# Side-chain variants of a nanobody against a GyrI-like protein

The starting design is a nanobody that sets all three CDR loops, and part of its framework, against a GyrI-like small molecule binding domain-containing protein from the Terrabacteria group. All structures and binding effects described here are computed, and none has been tested experimentally.

Target sequence: MEFLTIEEGLCVQCMHIGPFDDEPGTIARMDQYLLENGYENDFSKERFHHEIYLSDARRVAPEKWRTVIRHPIK

Starting nanobody: QVQLVESGGGLVQPGGSLRLSCAASGFSVINASMTWVRQAPGKGPEWIAVIDYKDETFYDDSTKGRFTISRDNAKNTLYLQMTSLKPEDTALYYCAKMGPGSFSGSEGAFAYRGPGTQVTVSS

Predicted structure:
Amino acid sequence: MEFLTIEEGLCVQCMHIGPFDDEPGTIARMDQYLLENGYENDFSKERFHHEIYLSDARRVAPEKWRTVIRHPIK
Amino acid sequence: QVQLVESGGGLVQPGGSLRLSCAASGFSVINASMTWVRQAPGKGPEWIAVIDYKDETFYDDSTKGRFTISRDNAKNTLYLQMTSLKPEDTALYYCAKMGPGSFSGSEGAFAYRGPGTQVTVSS
């Protein structure tokens, strides 16, 4: 799990390894981190769930896909 | 293997309604954050609706009150219900998984979106 602060807005992010359908587990770990550290999600217009796809799903087996999940926080 | 295919576009009169569909394969839409984006000729892409993994929805101001994003887990399909259509809604509409490449072809990132379905609003 990796956490990142962005100068123009505070976010949390985490590398998800595996199929897209396993993302809820990664998100649950991100949410636990927020709870333990006193942060909240900050979803709103223009501040949403974002994913950055690092693997080509046409060429890489689903179990090896790498996806960064980024959530705005406050 | 991951695929999104839109349908339901067409020619409609001002004030009319359409429901767009986006059939997904290779992942389940119920656990994903998804978006509808439109692109009119000669213009950049414009996001219009988002449904996140918690089923929270967000809409661009230009479509507020007229468009509704939803999804159906049994059919693994995303929908955009459009009403009170106006000529300025004329565009290619496509669905995507939420990521920077959904709005532009970002270098070094992959995007998962469909080819789009044309909506034309004209008398």
């Amino acid at each position: 799990m990796e956490f990142l602060t962005i100068e123009e807005g505070l976010c949390v992010q985490c590398m998800h390894i595996g199929p897209f359908d396993d993302e809820p587990g990664t998100i649950a770990r991100m949410d636990q981190y927020l709870l333990e550290n006193g942060y909240e999600n900050d979803f709103s217009k223009e501040r949403f769930h974002h994913e950055i796809y690092l693997s080509d799903a046409r060429r890489v087996a689903p179990e090896k896909w790498r996806t960064v999940i980024r959530h705005p926080i406050k | 293997q991951v695929q999104l295919v839109e349908s339901g576009g067409g020619l409609v009169q001002p004030g009319g309604s359409l429901r767009l569909s986006c059939a997904a394969s290779g992942f389940s839409v119920i656990n994903a954050s998804m978006t509808w984006v439109r692109q009119a000729p000669g213009k950049g892409p414009e996001w219009i609706a988002v449904i996140d993994y918690k089923d929270e929805t967000f809409y661009d101001d230009s479509t507020k009150g007229r468009f509704t994003i939803s999804r159906d887990n049994a059919k693994n399909t995303l929908y955009l219900q459009m009403t009170s259509l106006k000529p300025e809604d004329t565009a290619l509409y496509y669905c995507a998984k939420m990521g920077p490449g959904s709005f532009s072809g970002s270098e070094g990132a992959f995007a998962y979106r469909g080819p789009g379905t044309q909506v034309t609003v004209s008398s």

Residues are numbered sequentially along each chain, without an antibody scheme. Binder V2, F27, K97 and Y112 gather around target F20, while binder W47, V50, F58 and M98 surround target F48. Salt bridges join binder D61 to target K45 and binder K97 to target E51. Each variant carries two nanobody edits and is compared with the current lead, initially this design.

## S28K and V50E

Binder S28 in CDR1 hydrogen-bonds to target D21, and binder V50 in CDR2 rests against target F48. The variant ranks far lower, and its position on the target is uncertain. Burying a carboxylate beside a phenyl ring is a plausible cost, although the lysine may contribute.

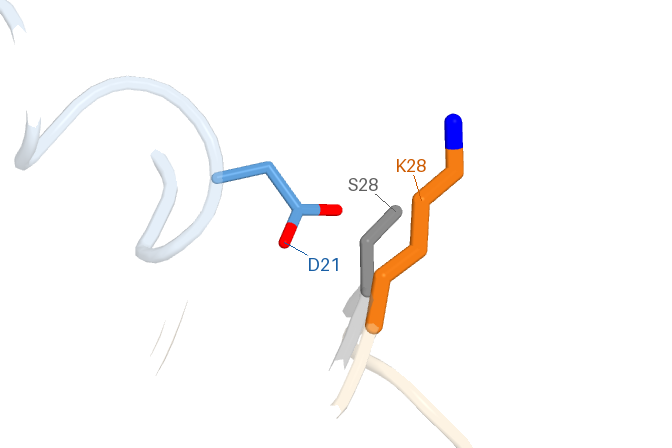
S28K beside target D21, with the old side chain gray, the new one orange and the target blue. The close-ups each come from a single predicted structure, whose polar contacts are dashed; the text goes by what most predictions agree on, which may be fewer bonds.

## M98G and G108D

In CDR3, M98 contacts target F48 and makes backbone hydrogen bonds to target E51 and Y53, whereas binder G108 has no steady partner. Predicted affinity rises, and the variant becomes the current lead. G98 only grazes the target and D108 finds no steady contact, but new backbone hydrogen bonds link binder K97 to target Y53 and binder G99 to target H49. Binder P100 also shifts from target I52 to F48. The loop seems to settle more favorably, through either edit or both.

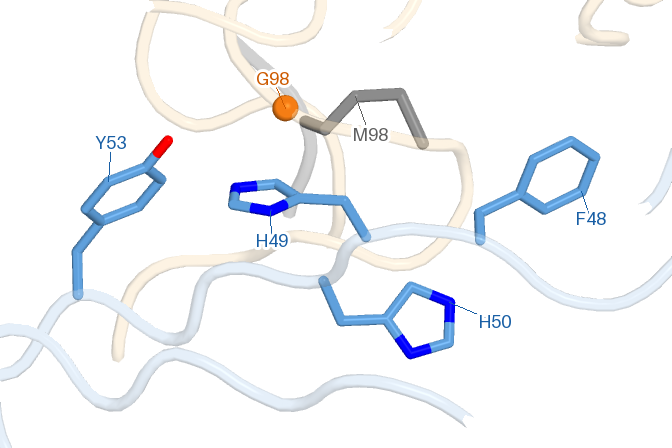
M98G with target F48, H49, H50 and Y53.

## F27N and S33P

In CDR1, F27 lies against target F20 and S33 against target H49. These edits are predicted to weaken binding greatly, leaving no reliable model of the complex. Asparagine gives up aromatic surface, and proline may distort the backbone.

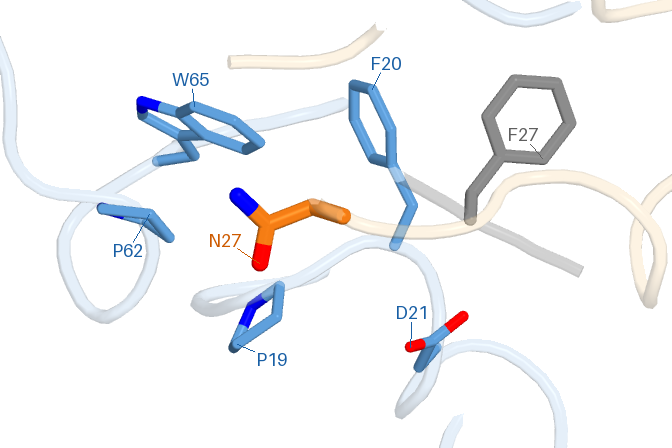
F27N near target F20, D21 and W65.

## S28D and V50Y

Binder S28 now bonds to target D21 through its backbone alone, and binder V50 still meets target F48. Predicted binding is essentially unchanged, so the current lead stays. Y50 adds a hydrogen bond to the backbone of target H49, while D28 keeps its bond but brings a like charge close to target D21. Gain and penalty may cancel, though contacts also shift elsewhere.

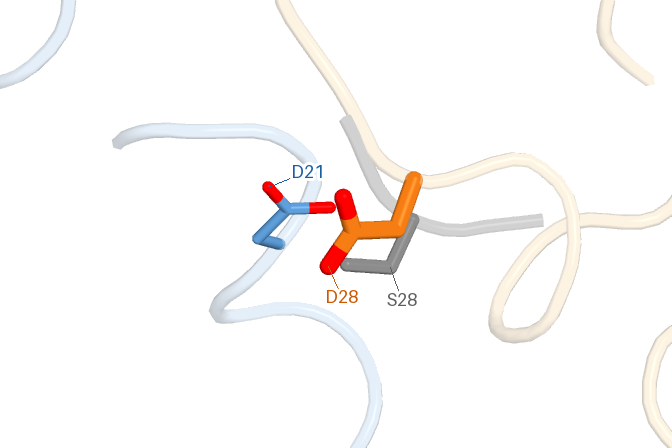
S28D beside target D21.

## G99V and S104I

Binder G99 pairs its backbone with that of target H49, and binder S104 brushes target Y53. The variant is predicted to bind far worse and cannot be placed with confidence. Branched side chains may be too bulky for a loop running this close to the target.

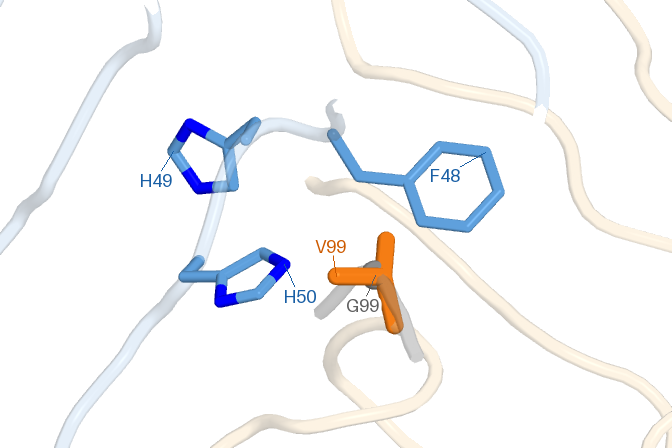
G99V with target F48, H49 and H50.

## D52N and F103Y

D52 in CDR2 grazes target F43. F103 in CDR3 covers target I52 and forms backbone hydrogen bonds with target E51 and Y53. This variant ranks higher, and both edits are carried forward. N52 and Y103 reproduce the old contacts, which therefore do not explain the gain. Removing a charge from the interface may help, as may the added polar hydroxyl.

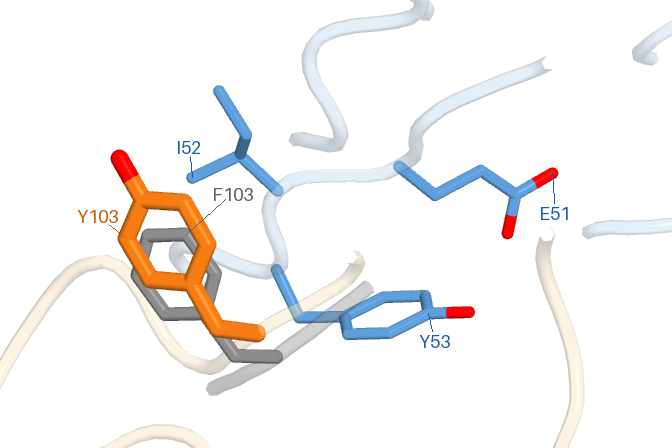
F103Y along target E51, I52 and Y53.

## G98K and Y103I

Binder G98 lightly touches target H49 and Y53, while binder Y103 lies along the target strand at I52. Predicted affinity falls sharply, and no dependable binding geometry emerges. The resettled loop may lack room for lysine, and isoleucine may substitute poorly for the ring.

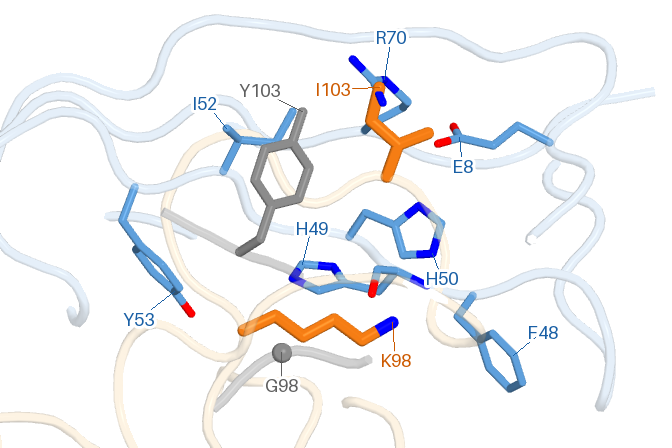
Y103I and G98K laid onto the earlier design's pose, near target F48, H49, I52 and Y53.

## N52E and S102V

Binder N52 skims target F43, and binder S102 contacts target E51 and hydrogen-bonds to its backbone. The variant ranks far lower. E52 presses against target F43 and bonds to the backbone of target H49, but V102 loses steady contact, and binder K97 loses its bond to target Y53. Removing the serine hydroxyl, restoring negative charge at position 52, or both, probably outweigh the new contacts.

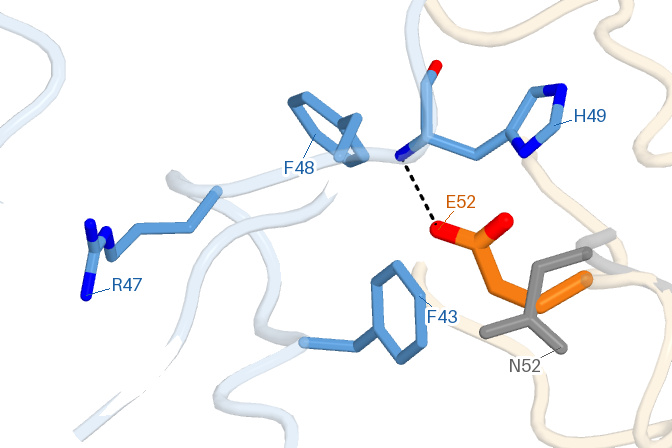
N52E with target F43, F48 and H49.

## N31D and Y53R

Binder N31 touches target P24, while binder Y53 in CDR2 sits among target I27, F43, H49 and H71. The pair is predicted to bind much worse, and its contacts cannot be assigned reliably. Arginine may suit this largely nonpolar and aromatic site poorly, and aspartate may be repelled by target D21 and E23.

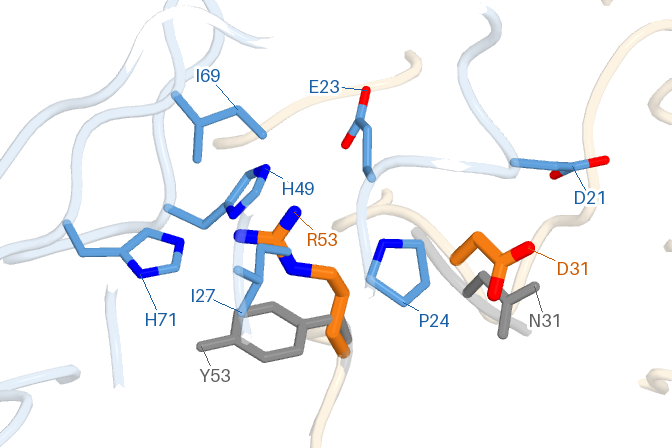
Y53R and N31D laid onto the earlier design's pose, near target D21, P24, I27 and H71.

## S28R and S104D

The backbone of binder S28 bonds to target D21, and binder S104 has only marginal contact with target Y53. Predicted affinity falls. R28 keeps the bond and adds contact with target D21, while D104 remains peripheral, so the contacts offer no clear cause.

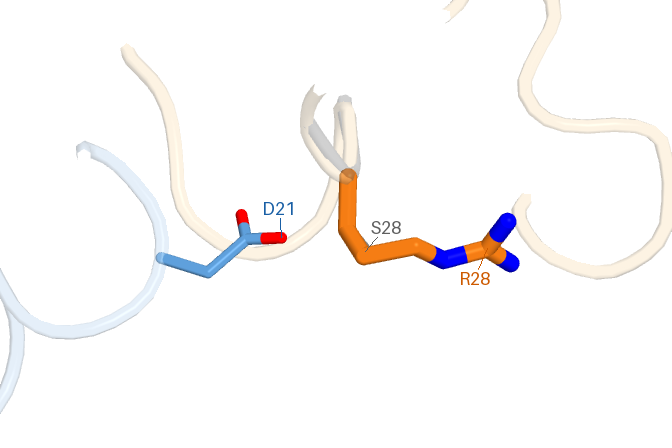
S28R beside target D21.

## N52R and F110Y

Binder N52 just reaches target F43, and binder F110 leans on target R58. The edits are predicted to weaken binding. Y110 keeps its partner, while R52 spreads onto target F43 and H49. Binder Y53 loses both of these and target I27, gaining only P24, which suggests that arginine crowds out its neighbor.

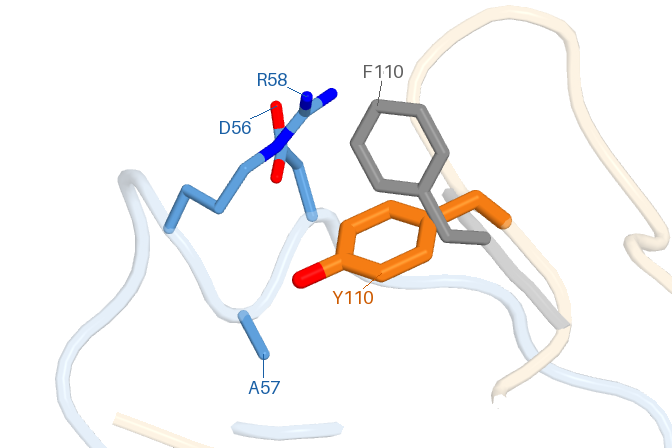
F110Y near target D56, A57 and R58.

## Y53T and A109T

Binder Y53 occupies the site around target I27 and F43, and binder A109 nestles against target Y53, L54 and S55. The variant ranks far lower, with no trustworthy placement. Threonine is probably too short to replace the ring, and it may be too large for the alanine's space.

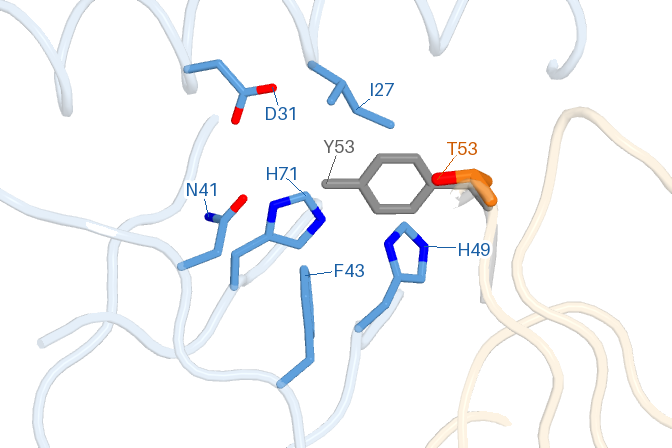
Y53T laid onto the earlier design's pose, among target I27, F43, H49 and H71.

## Y53N and Y103I

These edits replace two binder rings, one beside target I27 and F43 and the other over target I52. Predicted binding is far worse, and the arrangement of the complex is uncertain. Lost aromatic packing would fit the other variants lacking either ring, although none isolates the effect.

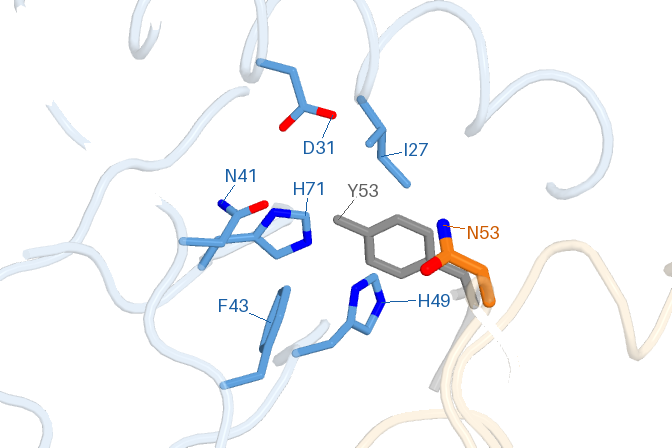
Y53N laid onto the earlier design's pose, among target I27, F43, H49 and H71.

## F58I and Y112I

F58 in CDR2 covers target F43, S44 and K45, and Y112 in CDR3 meets target F20 and Y53. The variant ranks lower. I58 trades target F43 for F48, and I112 retains both partners. The smaller side chains may cover these surfaces less well than flat rings do.

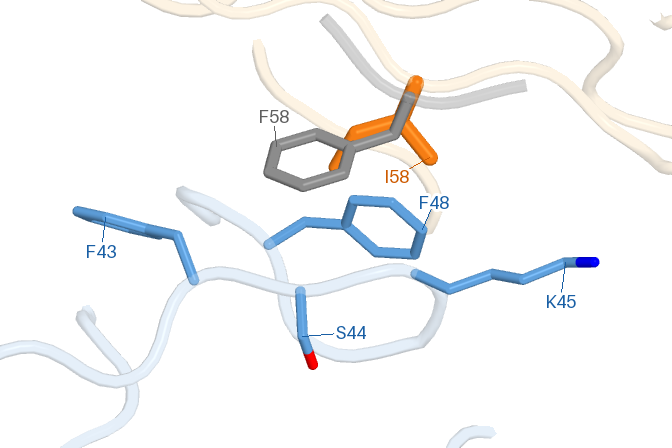
F58I with target F43, S44, K45 and F48.

## V50Y and Y112G

Binder V50 contacts target F48, while binder Y112 spans target F20 and Y53. The variant is predicted to bind worse. Y50 again bonds to the backbone of target H49, but G112 hardly reaches the target, and binder F110 takes up the vacated contacts. Since V50Y is tolerated alongside S28D, the missing ring is the likelier cause.

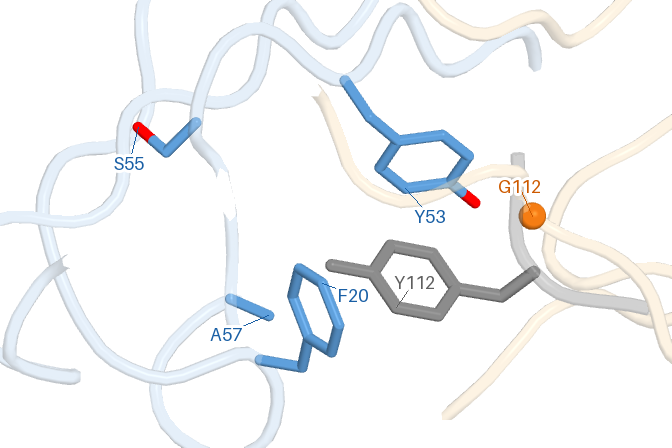
Y112G with target F20, Y53, S55 and A57.

## S28N and K54Y

Binder S28 holds target D21 through its backbone, and K54 in CDR2 hydrogen-bonds to target N41. The edits are predicted to strengthen binding, and the variant becomes the current lead. N28 adds a side-chain hydrogen bond to target D21, as does binder N31. Y54 bonds to target D31 and lies against it and target F43. Together these gains apparently outweigh a shift of binder Y53, which leaves target F43, H49 and H71 for P24.

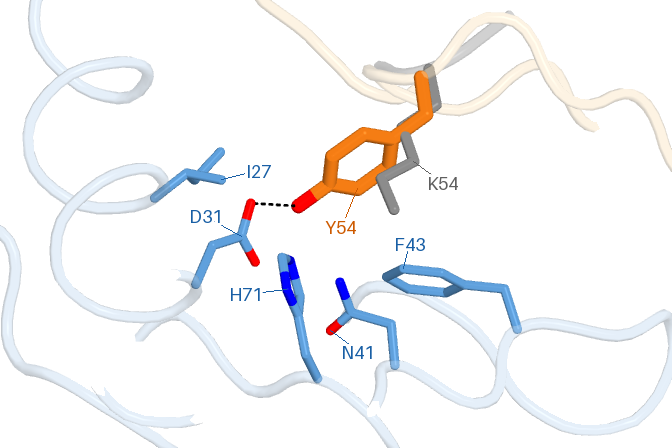
K54Y near target D31, N41 and F43.

## P100A and G105D

Binder P100 rests on target F48 and bonds through its backbone to target H50, while binder G105 pairs backbones with target Y53. Predicted affinity falls steeply. Both new residues preserve these contacts, but D105 now touches target L54, and binder A109 loses target Y53, L54 and S55. Replacing proline and glycine, which have distinctive backbone preferences, may destabilize the loop's bound shape.

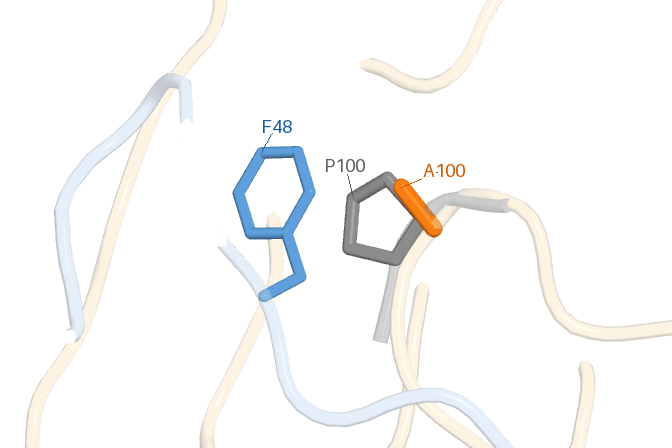
P100A beside target F48.

## The final design and the target's preferences

The best design overall carries S28N, D52N, K54Y, M98G, F103Y and G108D. It ranks far above the start, and its interface is predicted with confidence.

Final nanobody: QVQLVESGGGLVQPGGSLRLSCAASGFNVINASMTWVRQAPGKGPEWIAVINYYDETFYDDSTKGRFTISRDNAKNTLYLQMTSLKPEDTALYYCAKGGPGSYSGSEDAFAYRGPGTQVTVSS

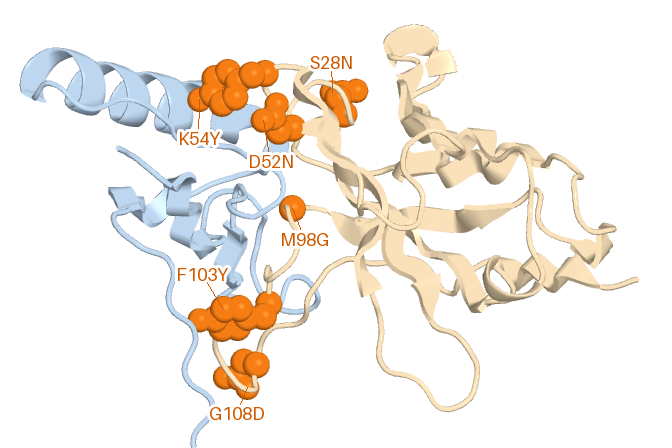
The final complex, with the target pale blue, the binder pale orange and side chains that differ from the start as orange spheres.

The predictions favor a CDR3 that follows the target from H49 to L54, hydrogen-bonding to its backbone through binder G99, S102, Y103, G105 and S106. This fit appears to suit glycine at binder positions 98, 99 and 105, proline at 100, serine at 102, an aromatic ring at 103 and a small side chain at 109.

Around that loop, the models favor binder rings F27 and Y112 on target F20, and nonpolar W47 and V50 on target F48. Aromatic residues at binder positions 53, 54 and 58 cover the target's P24–D31 helix and F43–K45 loop. Neutral amides at binder 28 and 31 suit target D21, while binder K97 pairs with target E23 and E51, and binder D61 with target K45.

Because the edits come in pairs, preferences at single positions remain inferences. Taken together, the predictions disfavor removing interface rings, adding bulk where CDR3 runs closest to the target, and placing charge at binder positions 50, 52 or 53.